# Designing a minibinder for a YbaB/EbfC family protein

The target, a YbaB/EbfC DNA-binding family protein from Gordonia jinhuaensis: MLSTNSTAVAEFQRKSAQAQAALEKVRGRGTAGNGATSAMVDAGGRLRDLTFAPTAAKWGDRIPALVLKASRAAEQDAIAQVQKITKPLTDDPRLRQTLAETKSLLSAEEPGKRRPRPKAEESEDAYFRNFSPHDPR

The starting binder, 64 residues long: MSKEEKEEMKLIAKIALAAALESLEEMSKSLIGSGNSLYAKKATINTMSDFFAVIAELEEEEEE

Structure prediction before any mutation:
Amino acid sequence: MLSTNSTAVAEFQRKSAQAQAALEKVRGRGTAGNGATSAMVDAGGRLRDLTFAPTAAKWGDRIPALVLKASRAAEQDAIAQVQKITKPLTDDPRLRQTLAETKSLLSAEEPGKRRPRPKAEESEDAYFRNFSPHDPR
Amino acid sequence: MSKEEKEEMKLIAKIALAAALESLEEMSKSLIGSGNSLYAKKATINTMSDFFAVIAELEEEEEE
């Protein structure tokens, strides 16, 4: 019988690989000027394509503004696709619980956060616990 | 490893996982800015997966 933790790890690794492959395929698209300009960006925000329809000629010296507008629309589209891809990872219940536990522990262990904060002493006492991972590991 | 050393390592891994999770959330909101490249997003996902596995392994050892 497989361990519950072993199965959960395998599933998260699969979700992670699927998310990474999907991120490589993200193409955000945006248009401006009723389609006179169309832009496409990838998940890193790099402009991958820029096209103009025949009607773009009527825009004249306004073309740079259209390019910027189409590019921003493409970025928003790419962001939406990225968020859809990463949300299953960031919404994983075990990860959300770990985040909540970690935030609670860090708040509880900082001496300067123990209700009384008006005194001159700050949270630097907890801050001066400067041990990282042990050297002897 | 001592029980104390295992608990410390588990805490460190949970902090790292929490940081990577928050980083991925922020990276997903924007394409612009330092560290938002496609490579950075993929590396952050790998980091999350790695620390998730480390935590799971340490938790299984506690069940002995």

The binder's two helices and connecting loop lie against a largely helical site. Helix 1 meets the target's stretch from Gln83 to Lys103, the loop sits by its Gly45 and Ile79, and helix 2 runs along its N-terminal helix. Every structure and outcome here comes from prediction, with nothing measured in a laboratory.

## Step 1: L17Q + E22P + N46S

The binder's Leu17 rests on the target's Leu95 and Thr98, Glu22 on its Leu99 and Lys103, and Asn46 hydrogen-bonds to its Gln20. Do these mutations hurt or help binding?

Prediction: They hurt badly. The variant cannot be placed confidently. Proline may break helix 1 and glutamine may suit the leucine patch poorly, but the effects cannot be separated.

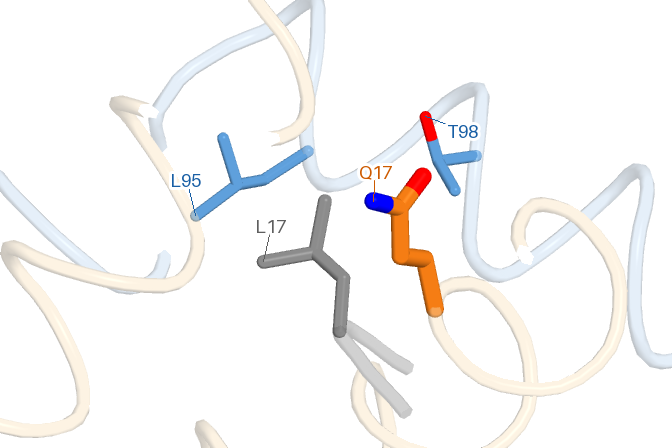
L17Q, overlaid on the earlier pose, near target Leu95 and Thr98, with the old side chain gray, the new orange and target residues blue. Here and below, any dashes link polar atoms that lie close in one sampled model; the text follows the consensus of the predictions, so the two can differ.

## Step 2: I12L + S28Q + A53M

The binder's Ile12 has no steady partner, Ser28 touches the target's Gln83 and hydrogen-bonds to its Thr86, and Ala53 meets its Val9. How would this variant fare against the best design so far?

Prediction: Likely on par. Gln28 hydrogen-bonds to the target's Gln83, Thr86 and Thr90, while the other positions change little. The added bonds may merely replace bonds to water.

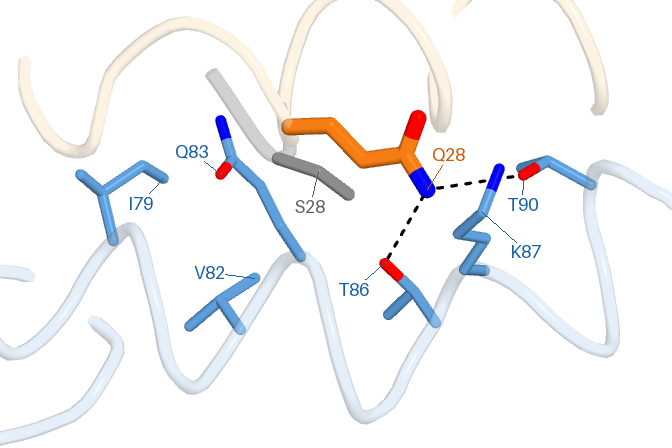
S28Q near target Gln83, Thr86 and Thr90.

## Step 3: N36T + L38R + A53T

The binder's Asn36 grazes the target's Ala43 and Gly44, Leu38 lies on its Leu23 and Glu24, and Ala53 on its Val9. Will the variant bind worse?

Prediction: Yes, worse. Thr36 changes little, and Thr53 adds a hydrogen bond to the target's Gln13. Arg38 forms salt bridges with the target's Glu24 and Asp42, but leaves its Leu23 and approaches its Arg48. Lost nonpolar contact and charge repulsion may outweigh the gains.

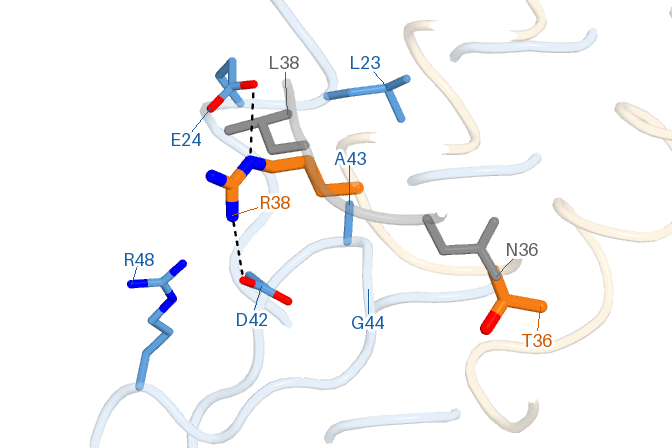
L38R and N36T near target Leu23, Glu24, Asp42 and Arg48.

## Step 4: E60L

The binder's Glu60 hydrogen-bonds to the target's Ser3. Is leucine an improvement?

Prediction: No, roughly equal. Leu60 finds the target's Leu2, while the binder's Ala53 and Ala56 lose their contacts. This end of the interface seems to contribute little.

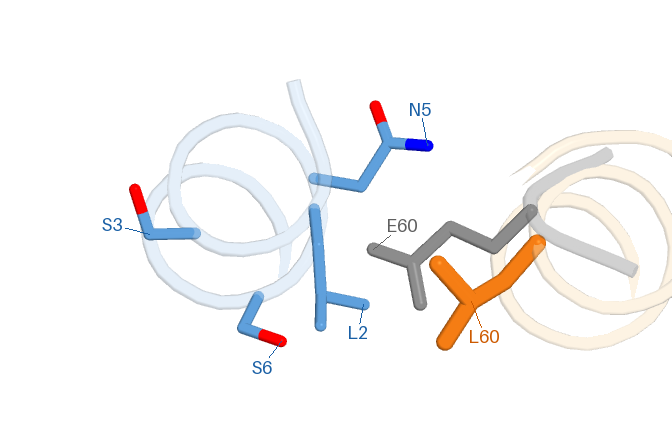
E60L near target Leu2, Ser3 and Asn5.

## Step 5: K42I

The binder's Lys42 lies against the target's Gln20 and forms a salt bridge with its Glu24. Does isoleucine weaken or strengthen the association?

Prediction: Neither. Ile42 keeps only the Gln20 contact, suggesting that the salt bridge is dispensable.

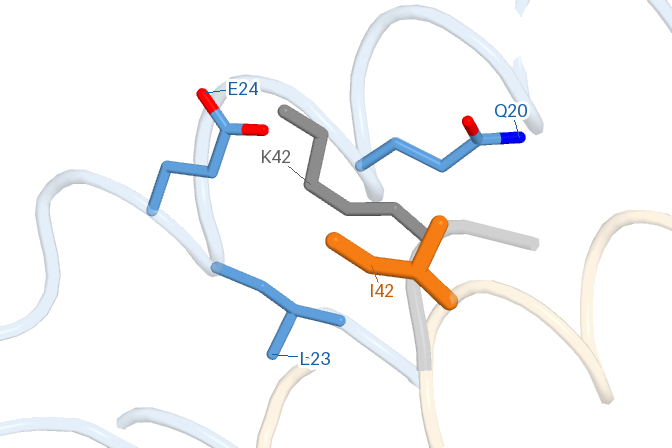
K42I near target Gln20 and Glu24.

## Step 6: L21F + N36Y + I45V

The binder's Leu21 nestles among the target's Thr90, Leu95, Arg96 and Leu99. Asn36 skims the target's Ala43 and Gly44, and Ile45 touches its Ser16, Gln20 and Leu89. Is binding strengthened, weakened or preserved?

Prediction: Weakened, by this estimate. Phe21 loses Arg96, Tyr36 has no steady partner, and Val45 keeps the same ones. Neighboring helix 1 contacts shift, perhaps to accommodate the ring, though no mutation is isolated.

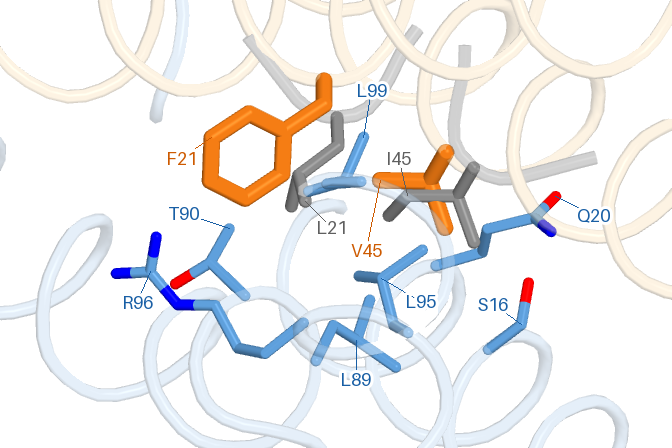
L21F and I45V near target Gln20, Leu89, Leu95 and Leu99.

## Step 7: N46G

The binder's Asn46, in helix 2, hydrogen-bonds to the target's Gln20. Does removing its side chain hurt or help?

Prediction: It helps. Gly46 hardly reaches Gln20, but the binder's Lys42 gains a backbone hydrogen bond to that residue. Removing bulk may let the helices settle together better. N46G is carried forward.

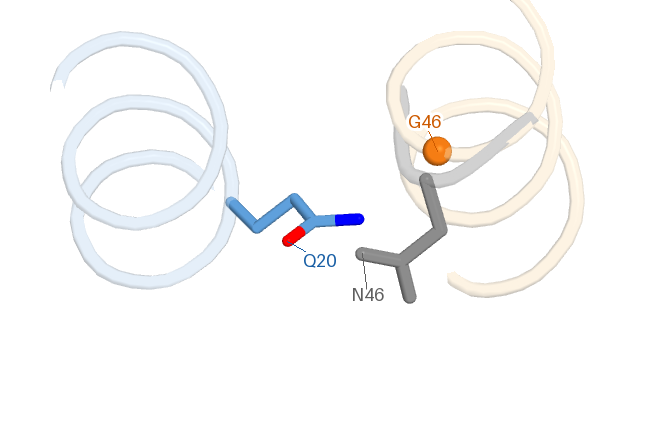
N46G near target Gln20.

## Step 8: L24F

The binder's Leu24 rests on the target's Thr86 and Thr90. How would phenylalanine compare with the best design so far?

Prediction: Likely worse. Phe24 touches both threonines, but the binder's Glu25, Ser28 and Lys41 lose contacts with the target's Thr90, Thr86 and Val82, respectively. The ring probably props the surfaces apart.

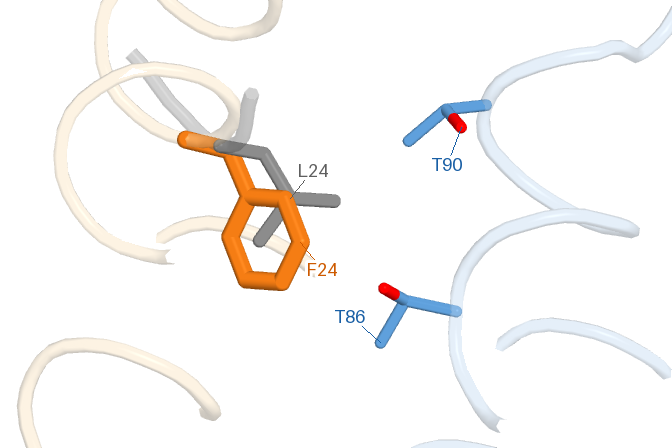
L24F near target Thr86 and Thr90.

## Step 9: L17Y + A18I + E60I

The binder's Leu17 touches the target's Leu95 and Thr98, Ala18 its Leu99 and Thr102, and Glu60 now its Asn5. Will this variant bind worse?

Prediction: Yes, worse. Tyr17 trades Thr98 for Leu99, Ile18 adds the target's Lys103, and Ile60 has no steady partner. The binder's Leu21 and Glu22 both leave Leu99, suggesting that the larger side chains displace helix 1.

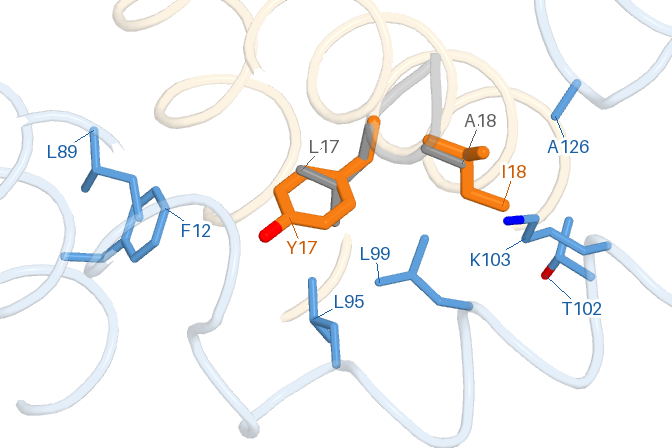
A18I and L17Y near target Leu95, Leu99 and Thr102, with the old binder overlaid on the new pose.

## Step 10: L21T

The binder's Leu21 currently contacts the target's Thr90, Leu95 and Leu99. Does threonine improve on the best design so far?

Prediction: No, roughly equal. Thr21 keeps Thr90 and Leu99, while several nearby contacts fade. This position apparently does not need a large hydrophobic side chain.

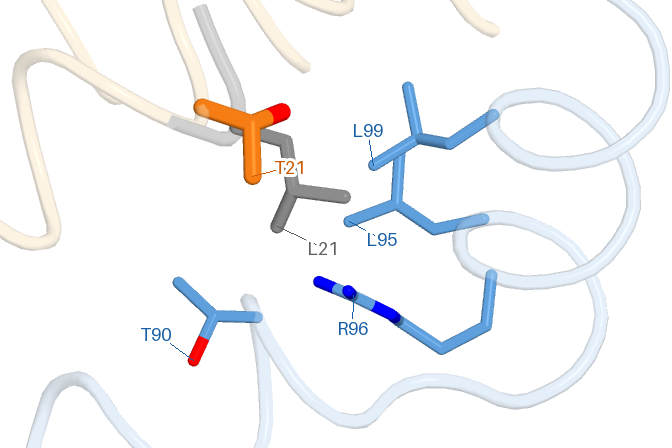
L21T near target Thr90, Leu95 and Leu99.

## Step 11: L21T + S28V + S49A

The binder's Leu21 again starts on the target's Thr90, Leu95 and Leu99. Ser28 hydrogen-bonds to the target's Thr86, and Ser49 lies against its Phe12. Do these mutations weaken or strengthen the association?

Prediction: They strengthen it. Thr21 touches only Leu99. Val28 fits against the target's Val82, Gln83 and Thr86, with a backbone hydrogen bond to Gln83. Ala49 keeps Phe12 and gains a backbone hydrogen bond to the target's Gln13.

Since L21T alone is neutral, the gain plausibly involves replacing one or both serines with nonpolar residues that are easier to bury. All three mutations are carried forward.

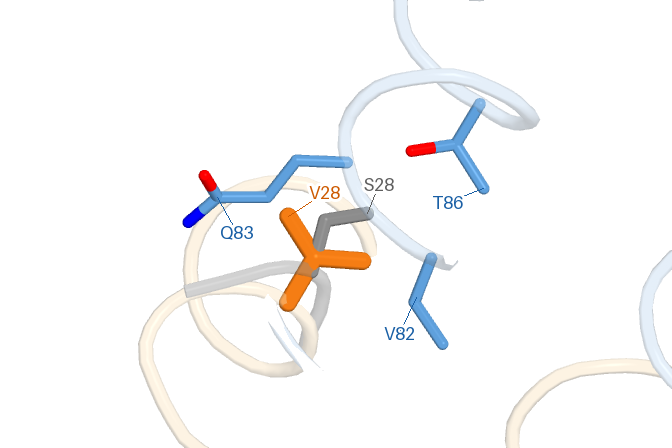
S28V near target Val82, Gln83 and Thr86.

## Step 12: S37A

The binder's Ser37, at the end of the loop, only brushes the target's Gly44. Does alanine strengthen, weaken or preserve binding?

Prediction: It weakens it greatly, by this estimate. Ala37 rests on Gly44, while the binder's Glu25 loses the target's Thr90 and Leu31 loses its Ala43. These small changes do not explain the drop. The serine hydroxyl may cap helix 2 and steady the loop.

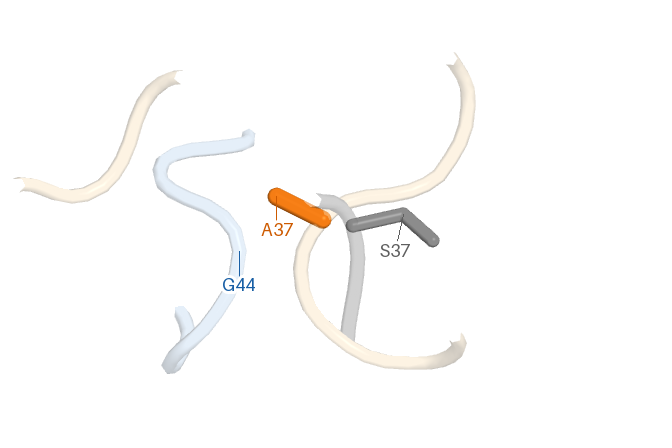
S37A near target Gly44.

## Step 13: F52L

The binder's Phe52 sits among the target's Val9, Phe12, Arg94 and Leu95. Does leucine hurt or help?

Prediction: Neither. Leu52 keeps Phe12 and Arg94 and adds the target's Thr98, while the binder's Glu59 gains a salt bridge with Arg94. Nonpolar bulk seems sufficient here without a ring.

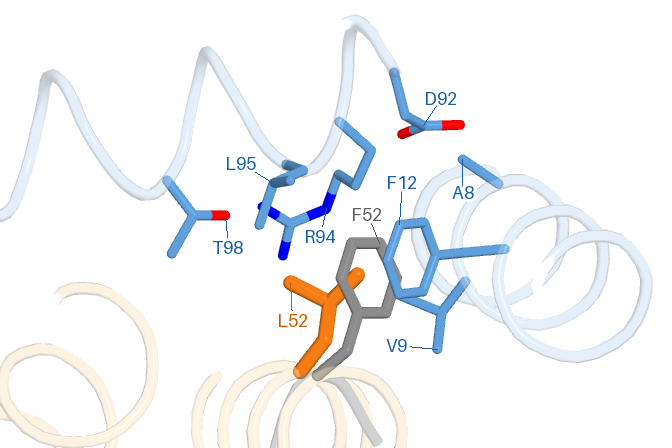
F52L near target Phe12, Arg94 and Thr98.

## Step 14: L31V + F52L + A56V

The binder's Leu31 touches the target's Ala43, Gly45, Glu75, Ala78 and Ile79. Phe52 sits in the patch around the target's Phe12, and Ala56 meets its Asn5. How would this variant fare?

Prediction: Likely on par with the best design so far. Val31 keeps the same partners, Leu52 behaves as before, and Val56 adds the target's Val9. These nonpolar swaps appear to preserve the fit.

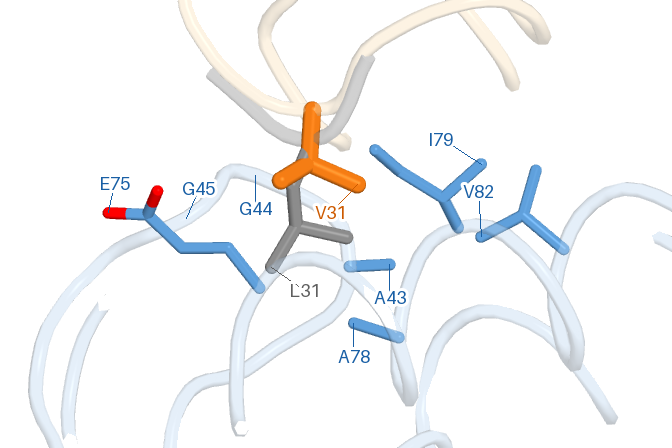
L31V near target Ala43, Gly45, Glu75, Ala78 and Ile79.

## Step 15: L17V + L31V + E60L

The binder's Leu17 rests on the target's Leu95, Leu31 lies between its Gly45 and Ile79, and Glu60 hydrogen-bonds to its Ser3. Will the variant bind worse?

Prediction: Yes, worse. Val17 scarcely reaches Leu95, Val31 loses the target's Ala43 but bonds to Gly45 backbone to backbone, and Leu60 makes only glancing contact. L31V and E60L have each appeared in neutral variants, so the shorter residue 17 is the likeliest cause.

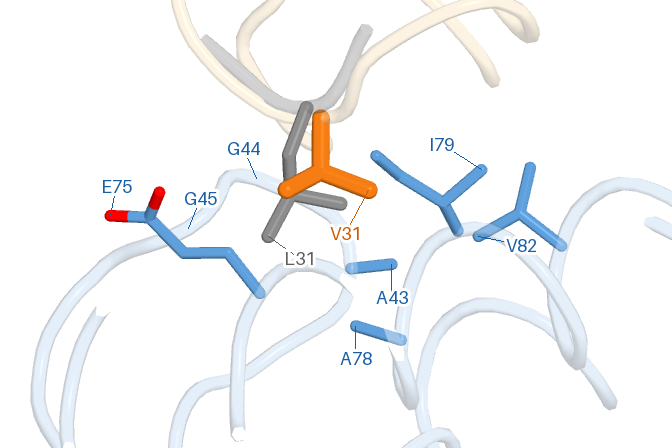
L31V near target Gly45, Ala78 and Ile79.

## Step 16: E25D

The binder's Glu25 lies on the target's Thr90 and forms a salt bridge with its Arg96. Is aspartate an improvement?

Prediction: No, roughly equal. The shorter Asp25 loses the bridge and only grazes Thr90, so this charge pair also seems optional.

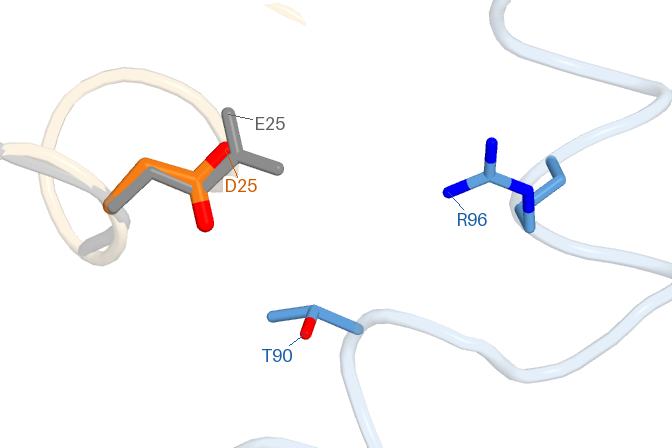
E25D near target Thr90 and Arg96.

## Step 17: K14Y + A18P + A53M

The binder's Lys14 touches the target's Thr98 and Thr102 and pairs with its Glu101. Ala18 just reaches the target's Leu99, and Ala53 its Val9 and Gln13. Is the association weakened or strengthened?

Prediction: Sharply weakened. No reliable binding pose emerges. Proline probably disrupts helix 1, though losing the lysine's salt bridge may contribute.

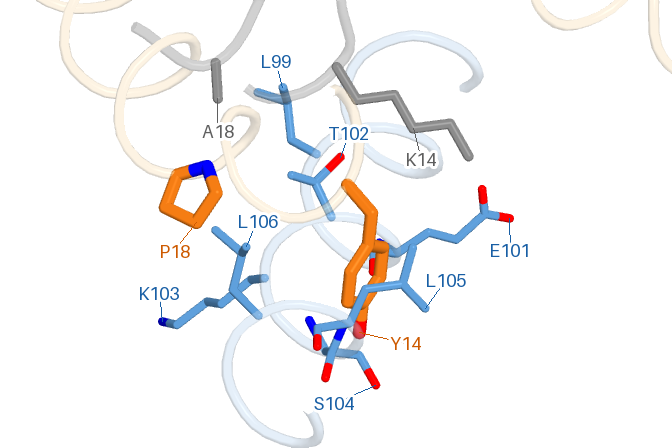
K14Y and A18P, overlaid on the earlier pose, near target Leu99, Glu101 and Thr102.

## Step 18: I15Q + E25F + S30Y

The binder's Ile15 rests on the target's Leu106, Glu25 contacts its Thr90 and Arg96, and Ser30 skims its Ile79. Is binding strengthened, weakened or preserved?

Prediction: Greatly weakened, by this estimate. The model finds no convincing placement, leaving no contacts to explain why. Two new rings may crowd the interface, and glutamine may be a poor partner for Leu106.

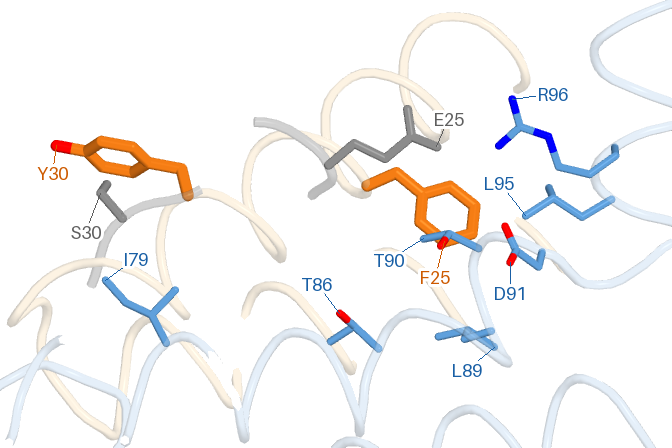
E25F and S30Y, overlaid on the earlier pose, near target Ile79, Thr90 and Arg96.

## What this target wants from a binder

The best design overall comes from step 11 and carries L21T + S28V + N46G + S49A. It is predicted to bind better than the start, with a confidently modelled interface.

Its sequence: MSKEEKEEMKLIAKIALAAATESLEEMVKSLIGSGNSLYAKKATIGTMADFFAVIAELEEEEEE

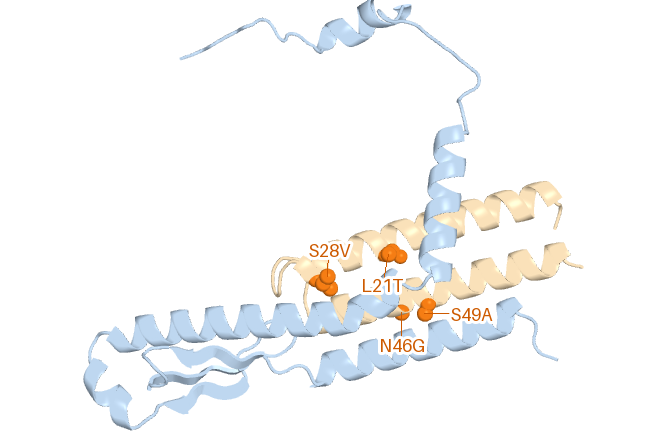
The final complex, target pale blue and binder pale orange, with side chains that differ from the start as orange spheres.

Along helix 1, the predictions favor moderately sized nonpolar side chains: the binder's Leu17 on the target's Leu95, Leu24 on its Thr86, and Val28 against its Val82 and Gln83. Position 21 accepts leucine or threonine. In the loop, they favor leucine or valine at 31 and keeping Ser37.

Along helix 2, they favor glycine at 46, opposite the target's Gln20, and alanine at 49 with phenylalanine or leucine at 52, against its Phe12. Ala49 and Val28 are supported only in combination. The binder's Leu38, Lys41, Ile45 and Met48 complete this face, although none is tested alone. The salt bridges from binder positions 25 and 42 appear dispensable.

The predictions argue against phenylalanine at binder position 24 and alanine at 37. Less certainly, because these changes come in groups, they also disfavor proline within helix 1, replacing Leu17, added bulk at 18, 21, 25 or 30, and arginine at 38, near the target's Arg48.